Student: What is the target, and where does the antibody sit on it?

Tutor: It is an FeS cluster biogenesis domain-containing protein from Bdellovibrionota. The site combines a partly hydrophobic helical stretch, a run of acidic residues and neighboring strands. Every structure and binding effect discussed here is predicted by computation, not measured.

Student: The target sequence is: MSDSVIDRDRINTPQIQLEDEARNQLIMMWKFDPTLEDKVFRFSIDGKGCDGFDYACGFDVAHDEDFKVLVEGSENKFFAFDPFAARYMPFVQLDFKQDFQNNTEGFVVTNLAQTDFKGKFWRKDPTKELPLKGQQ

The starting antibody Fv, numbered sequentially along each chain, is: VH: QVQLVQSGAEVKKPGASVKVSCKASGYESTEQLIHWVRQAPGQRPEWMGWIFLNFGMKKYSQKFQDRVNLTRDTSASTVFMELINLRFEDTAIYYCIRFTEDEPWGQGTLVTVSS VL: EIVLTQSPLSLPVTLGQPASISCRSSQDLQTSSGKNLFNWFQQRPGQSPRRLIYKASNRDSGVPDRFSGSGSGTDFTLRISRVEAEDIGVYYCMQLREKPYTFGQGTRLEIK

The two are predicted to dock like this:
């Protein structure tokens, strides 16, 4: 594998629209689960479908290359994106929803820039490329 | 003050299931994180998982995740631990616990698995 | 998962004398903020366990001041300055740094 490295200097730190219920859930989990003391809340890209990327989120170990965003209402807790996720998730909404009919609940991630990465032709746009070190 | 009161002892056959209740009293039901720990005779305690009484969030130890189900009844201030496909090695005292306060463990529920 | 190893496993003591119990962790239990996610529990005969010490060195409410905890990272110690008859039982260390939470083997404290 070649040593292509993402150029973090050409990637903007993501912005997060944090809904109240998601914020409350995060604050409660960090308050009461001691194993999360050093954890960040990570946004990630799980894969790619016909309609663009599939997204995931969850508590995770911090990595040196992460882009970090302070969680509103905390003193020292962070959202994290690896450089790939930071490039392609510049505007993220995080909510917490309950589906009582299916008896499920959880965090819901929406990439508010999702339409910029739909279809096949967005890959040909140079402004949407993944910036790599050593590229001219 | 908070008290954790558990359901009574149970005797089960291998392959059966058991459901242990844990009622929290003396607190507002909000912000109650309840852990489940078991202790087999002569052995160290073993953490099984936790559940929030007032939220749907829960976590299981990987060892138990295929056999344990933690549930809650918020109106009764009660959590439940169900363990399925019981084996002889599941014979133990099962405790519910709040680790985040200076609270005693629940009194414990002895589950005996014998044929 | 993190393994906790207690020493000694059996501790006979004379009333009024000090006692010391060690616990070693297979992994560092200290967070980046310097907190040790490590507790001590006492289990008297026929009773459920009771937390004595949290975050390595903080006594729980109602725990006599003859109990103290020290240590950091991977090595922790519980001390009883003067053993009383009510201290008989098994003492467990516990880590909360990583799930699953795990306990030490226990140290059985008995009066000689």
């Amino acid at each position: 594998m070649s040593d292509s490295v993402i150029d973090r200097d050409r990637i903007n730190t993501p912005q997060i629209q944090l809904e109240d219920e998601a914020r409350n859930q995060l604050i409660m989990m960090w308050k009461f689960d001691p194993t999360l003391e050093d954890k960040v809340f990570r946004f990630s890209i799980d894969g790619k479908g016909c309609d663009g990327f599939d997204y995931a989120c969850g508590f995770d170990v911090a990595h040196d290359e992460d882009f970090k965003v302070l969680v509103e209402g905390s003193e020292n807790k962070f959202f994290a994106f690896d450089p790939f996720a930071a490039r392609y998730m510049p505007f993220v909404q995080l909510d917490f929803k309950q589906d009582f009919q299916n008896n499920t609940e959880g965090f819901v991630v929406t990439n508010l820039a999702q339409t910029d990465f739909k279809g096949k032709f967005w890959r040909k746009d140079p402004t949407k490329e993944l910036p790599l070190k050593g590229q001219q | 003050q908070v008290q954790l009161v558990q359901s009574g002892a149970e005797v089960k056959k291998p392959g059966a299931s058991v459901k242990v209740s844990c009622k929290a009293s003396g607190y507002e039901s909000t912000e109650q994180l309840i852990h489940w720990v078991r202790q087999a005779p002569g052995q160290r305690p073993e953490w099984m998982g936790w559940i929030f009484l007032n939220f749907g969030m829960k976590k299981y130890s990987q060892k138990f995740q295929d056999r344990v189900n933690l549930t809650r009844d918020t109106s009764a201030s009660t959590v439940f631990m169900e363990l399925i496909n019981l084996r002889f090695e599941d014979t133990a005292i099962y405790y519910c616990i709040r680790f985040t306060e200076d609270e005693p463990w629940g009194q414990g529920t002895l589950v005996t698995v014998s044929s | 998962e993190i393994v906790l190893t207690q020493s000694p496993l059996s501790l006979p003591v004379t009333l009024g004398q000090p006692a010391s119990i060690s616990c070693r962790s297979s992994q560092d239990l200290q967070t980046s903020s310097g907190k040790n996610l490590f507790n001590w529990f006492q289990q008297r005969p026929g009773q459920s366990p009771r937390r004595l010490i949290y975050k390595a060195s903080n006594r729980d409410s109602g725990v006599p001041d003859r109990f103290s905890g020290s240590g950091s990272g991977t090595d922790f110690t519980l001390r009883i300055s003067r053993v009383e008859a009510e201290d008989i039982g098994v003492y467990y260390c516990m880590q909360l740094r990583e799930k699953p939470y795990t306990f030490g083997q226990g140290t059985r404290l008995e009066i000689k």

The first candidate is light T31S/R97L. Light Thr31 rests against target Glu37, and light Arg97 forms a salt bridge with target Asp38. How does it compare with the parent, the best design so far?

Tutor: Predicted affinity falls, and no reliable pose emerges. Losing the charge pair is a plausible cause, but the two substitutions are not tested separately.

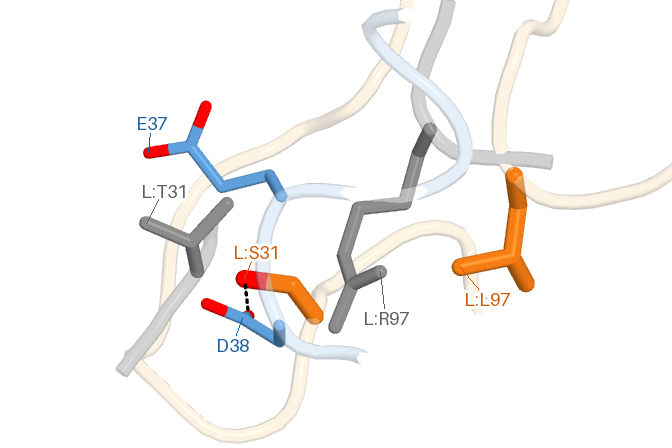
Light T31S/R97L near target Glu37 and Asp38, with old side chains gray, new ones orange and target residues blue. Only one of the repeated predictions is pictured each time, with dashes for its possible hydrogen bonds; the text goes by what most predictions agree on, which may be fewer bonds.

Student: What about light L37I/R97K? The leucine contacts target Pro34, and the arginine again pairs with target Asp38.

Tutor: The modelled interaction gets weaker, and the antibody's placement is uncertain. Both substitutions preserve chemical class, so shape or reach may matter at one position or both.

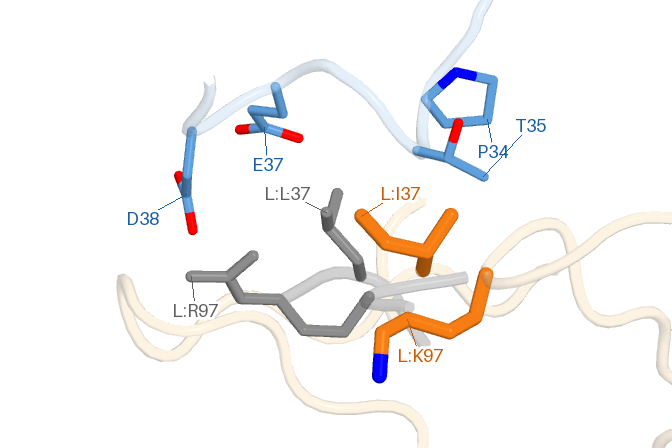
Light L37I/R97K with target Pro34, Thr35, Glu37 and Asp38.

Student: And heavy T30E, where the threonine has no lasting target contact?

Tutor: It is computed to be unfavorable. Extra negative charge may suit this acidic site poorly, but there is no dependable pose to explain the result.

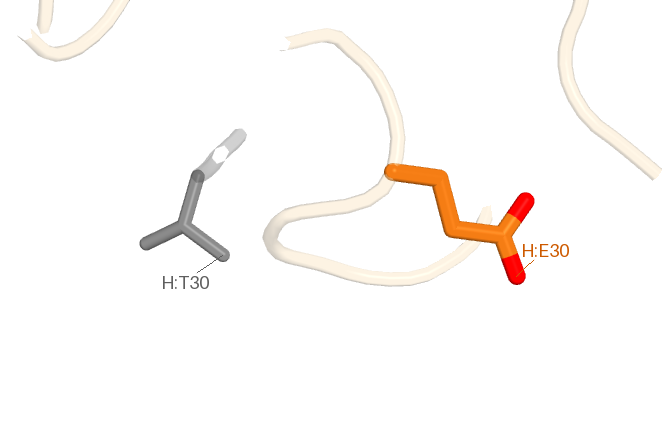
Heavy T30E laid onto the parent's pose, with no target residue close enough to draw.

Student: Light L37Y changes only the leucine against target Pro34. What happens?

Tutor: Predicted affinity falls, with no trustworthy pose. Tyrosine may be too bulky, and the earlier isoleucine result is also compatible with a preference for leucine's shape.

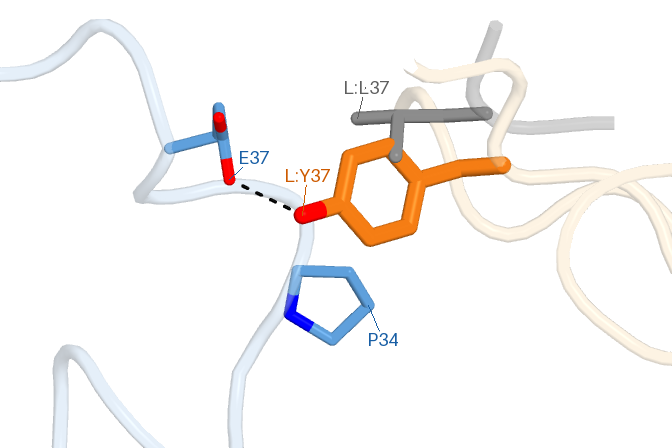
Light L37Y with target Pro34 and Glu37.

Student: Heavy F99Q replaces a CDR-H3 phenylalanine that makes no consistent contact. How does it fare?

Tutor: The modelled interaction gets stronger, and this becomes the parent. The glutamine hydrogen-bonds to the backbone of target Phe32. A phenylalanine side chain cannot make that bond, which probably explains the gain.

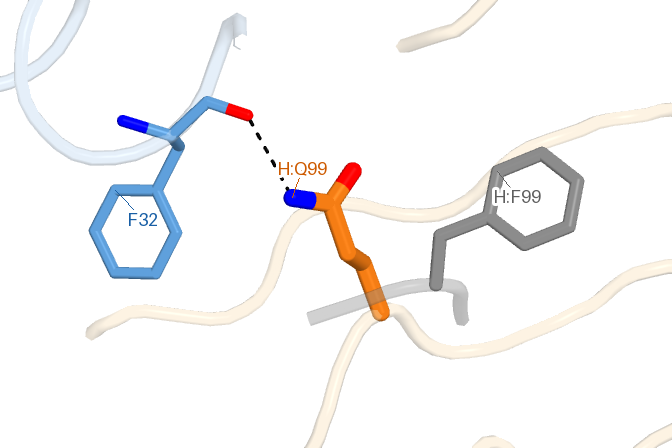
Heavy F99Q with target Phe32.

Student: Next is light K35S/K99E. Light Lys35 forms a salt bridge with target Glu37, while light Lys99 pairs with target Asp33 and hydrogen-bonds to target Thr35.

Tutor: Predicted affinity falls sharply, and the pose is unresolved. Removing two positive charges and adding a negative one likely trades attraction for repulsion.

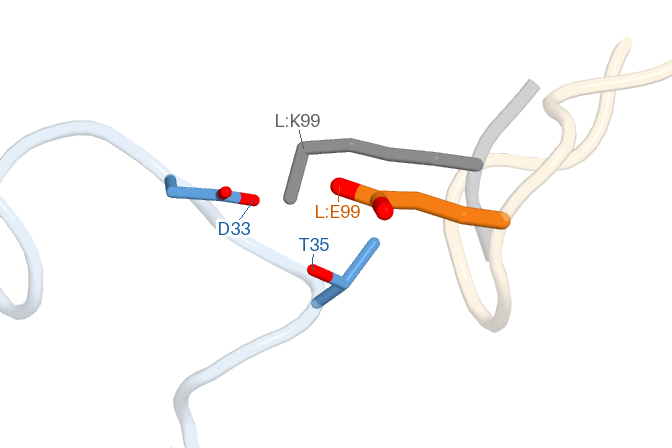
Light K99E with target Asp33 and Thr35.

Student: What of heavy G56P with light L96I? The CDR-H2 glycine grazes target Gln25 and Glu105, and the CDR-L3 leucine lies against target Pro34.

Tutor: The pair is computed to be favorable and is carried forward. The backbone of heavy Pro56 hydrogen-bonds to target Gln25, and light Ile96 keeps the leucine's contact. Heavy Phe55 reaches target Asn24, though some packing on target Met29 and Phe96 is lost. Proline may steady the loop, but its share is not isolated here.

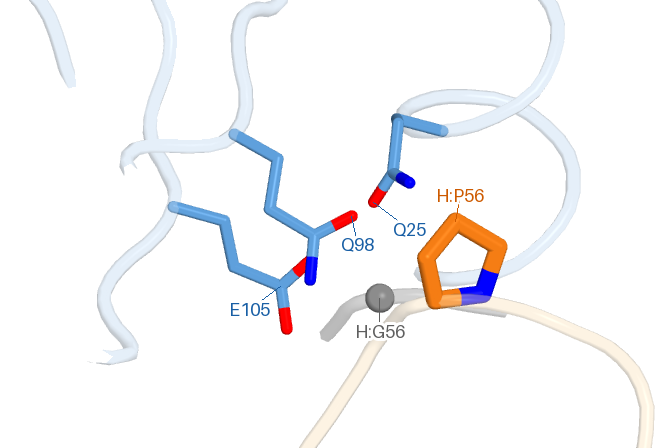
Heavy G56P with target Gln25, Gln98 and Glu105.

Student: Light K35Y/K99I replaces the lysines paired with target Glu37 and Asp33. What follows?

Tutor: The modelled interaction gets weaker. The tyrosine hydrogen-bonds to and lies against target Glu37, while the isoleucine only brushes target Thr35. The new contacts apparently fail to make up for two lost salt bridges.

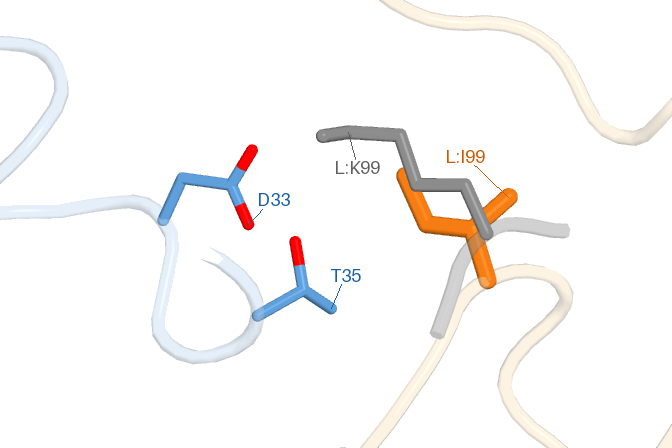
Light K99I with target Asp33 and Thr35.

Student: And heavy F55H? That phenylalanine lies across target Asn24, Gln25 and Met28.

Tutor: Predicted affinity is about unchanged, so the parent stays. Of those partners, histidine keeps only Met28. Heavy Pro56 and Met57 gain packing against target Phe96, which may compensate.

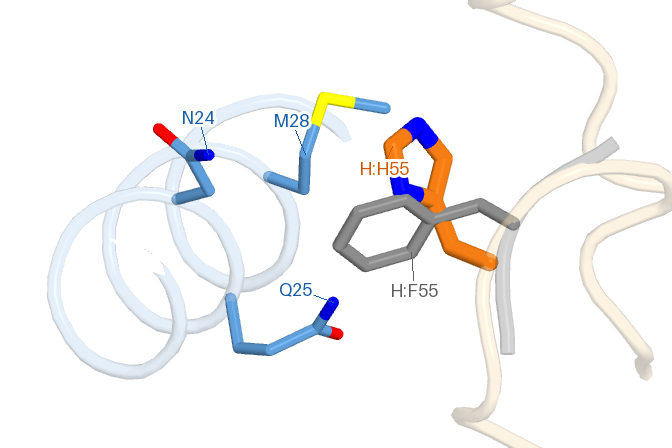
Heavy F55H with target Asn24, Gln25 and Met28.

Student: Consider heavy K58R with light K99S. Heavy Lys58 skims target Asn103 and Glu105, and light Lys99 holds target Asp33 and Thr35.

Tutor: Predicted affinity rises, giving a new parent. The arginine forms a salt bridge with target Glu105 and hydrogen-bonds to the backbone of target Asn103, a double role suited to its broad guanidinium group. The serine hardly reaches target Thr35, but heavy Lys59 takes over both contacts of light Lys99, which may explain why that lysine is dispensable here.

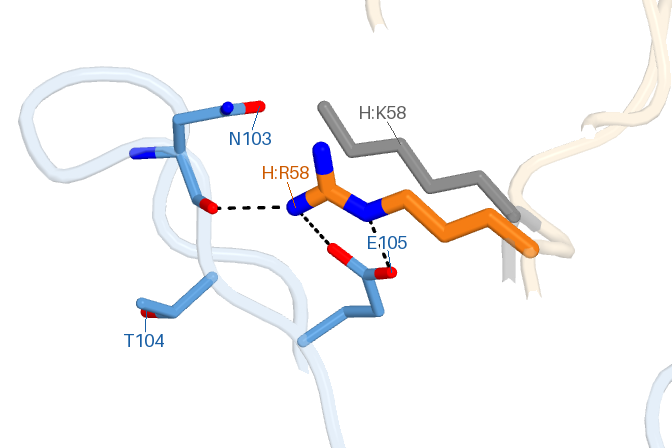
Heavy K58R with target Asn103, Thr104 and Glu105.

Student: How about light S32V/S99T? Light Ser32 hydrogen-bonds to target Asp38 through both side chain and backbone, and light Ser99 grazes target Thr35.

Tutor: This is computed to be strongly unfavorable. Valine keeps the backbone bond but sets a nonpolar group against the carboxylate, while threonine remains marginal. The lost hydroxyl bond is a likely cause, although heavy Lys59 also loses its bond to target Thr35, and either substitution could contribute.

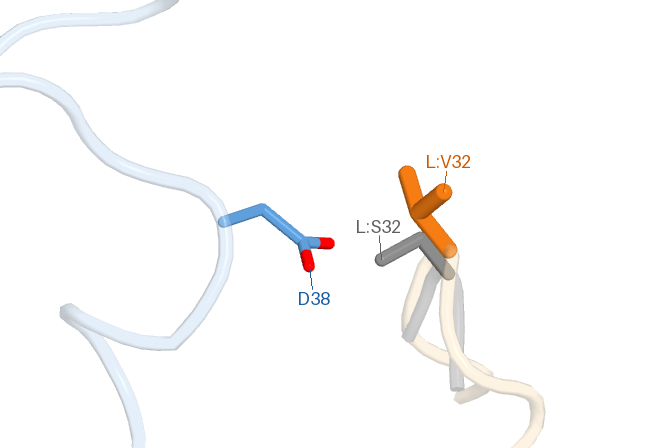
Light S32V with target Asp38.

Student: Then comes heavy F55V with light T31E. The phenylalanine now contacts target Gln25 and Met28, and the threonine hydrogen-bonds to target Glu37.

Tutor: The modelled interaction gets much weaker, with no credible placement. Glutamate is probably repelled by target Glu37 and Asp38, and the short valine may also sacrifice packing.

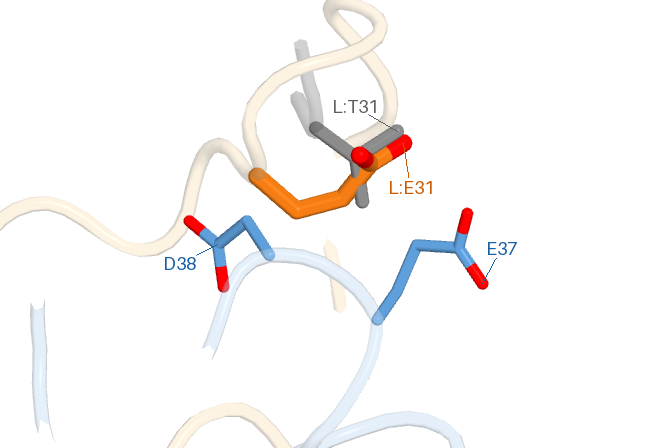
Light T31E with target Glu37 and Asp38.

Student: What does heavy F55M/M57G do? The phenylalanine rests on target Gln25 and Met28, and heavy Met57 on target Met28 and Met29.

Tutor: Predicted affinity rises, and both substitutions join the parent. Heavy Met55 keeps the ring's partners, heavy Gly57 makes a backbone hydrogen bond to target Glu105, and heavy Trp50 now contacts target Met29 and hydrogen-bonds to target Asp33. Removing a side chain may let the loop settle closer, though the effects cannot be separated.

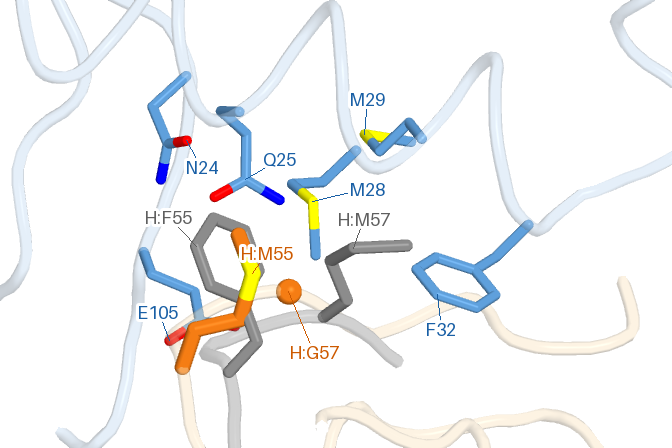
Heavy F55M/M57G with target Asn24, Gln25, Met28, Met29, Phe32 and Glu105.

Student: Heavy P56G restores the original glycine. The proline has a backbone bond to target Gln25 and sits against target Phe96 and Gln98. What is the result?

Tutor: The modelled interaction gets weaker. Glycine makes only glancing contact. Its neighbors pick up bonds to target Gln25, but heavy Gly57 lets go of target Glu105, and heavy Arg58 of the target Asn103 backbone. This suggests that proline both packs and organizes the loop.

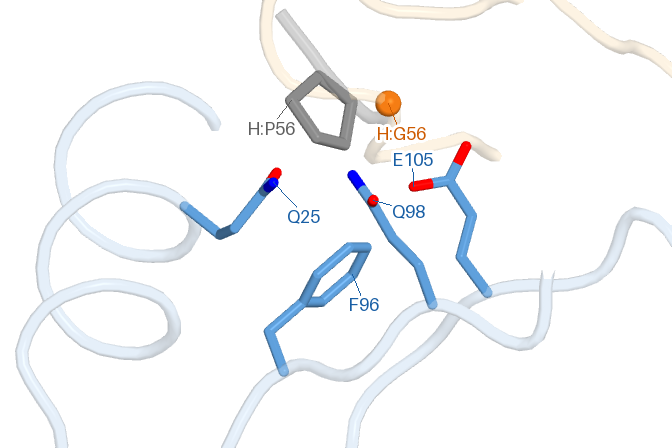
Heavy P56G with target Gln25, Phe96, Gln98 and Glu105.

Student: And light S33K/K35N? Both old residues engage target Glu37, the serine by a hydrogen bond and the lysine by a salt bridge.

Tutor: The pair is computed to be roughly neutral, and the parent is retained. Both new residues scarcely reach target Glu37, so the contacts do not explain the tolerance. Preserving the loop's net charge may help.

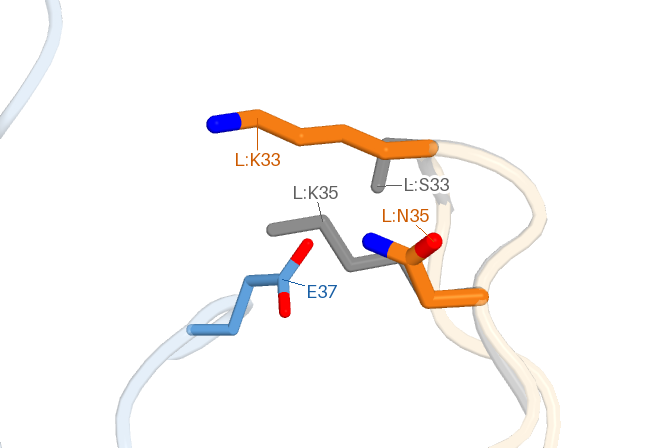
Light S33K/K35N with target Glu37.

Student: Which design comes out best overall?

Tutor: The one with heavy F55M/G56P/M57G/K58R/F99Q and light L96I/K99S. Its predicted affinity is far above the start's, and its interface is modelled with confidence.

Its sequence is: VH: QVQLVQSGAEVKKPGASVKVSCKASGYESTEQLIHWVRQAPGQRPEWMGWIFLNMPGRKYSQKFQDRVNLTRDTSASTVFMELINLRFEDTAIYYCIRQTEDEPWGQGTLVTVSS VL: EIVLTQSPLSLPVTLGQPASISCRSSQDLQTSSGKNLFNWFQQRPGQSPRRLIYKASNRDSGVPDRFSGSGSGTDFTLRISRVEAEDIGVYYCMQIRESPYTFGQGTRLEIK

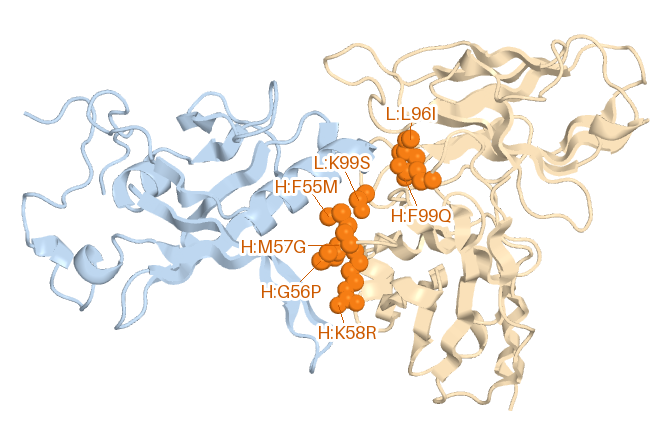
The final complex, with the target pale blue, the binder pale orange and side chains that differ from the start as orange spheres.

Student: So what does this target want from a binder?

Tutor: The predictions favor hydrophobic cover over target Met28, Met29 and Phe32, supplied by heavy Leu33, Trp50, Phe52 and Met55, with some latitude at heavy position 55. Heavy Gln99 adds a donor for the target Phe32 backbone. Toward the strands, they favor rigid heavy Pro56, small heavy Gly57, and heavy Arg58 reaching target Asn103 and Glu105.

Along the acidic stretch, they favor positive charges and hydroxyls: heavy Lys59 for target Asp33, light Thr31 for target Glu37, and light Ser32 and Arg97 for target Asp38. Aliphatic light Leu37 and Ile96 cover target Pro34.

They argue against added glutamates, tyrosine at light 37, glycine at heavy 56, and removing light Lys35 and Lys99 together. Nonpolar residues facing target Asp38 also look unfavorable, though that evidence comes only from paired substitutions.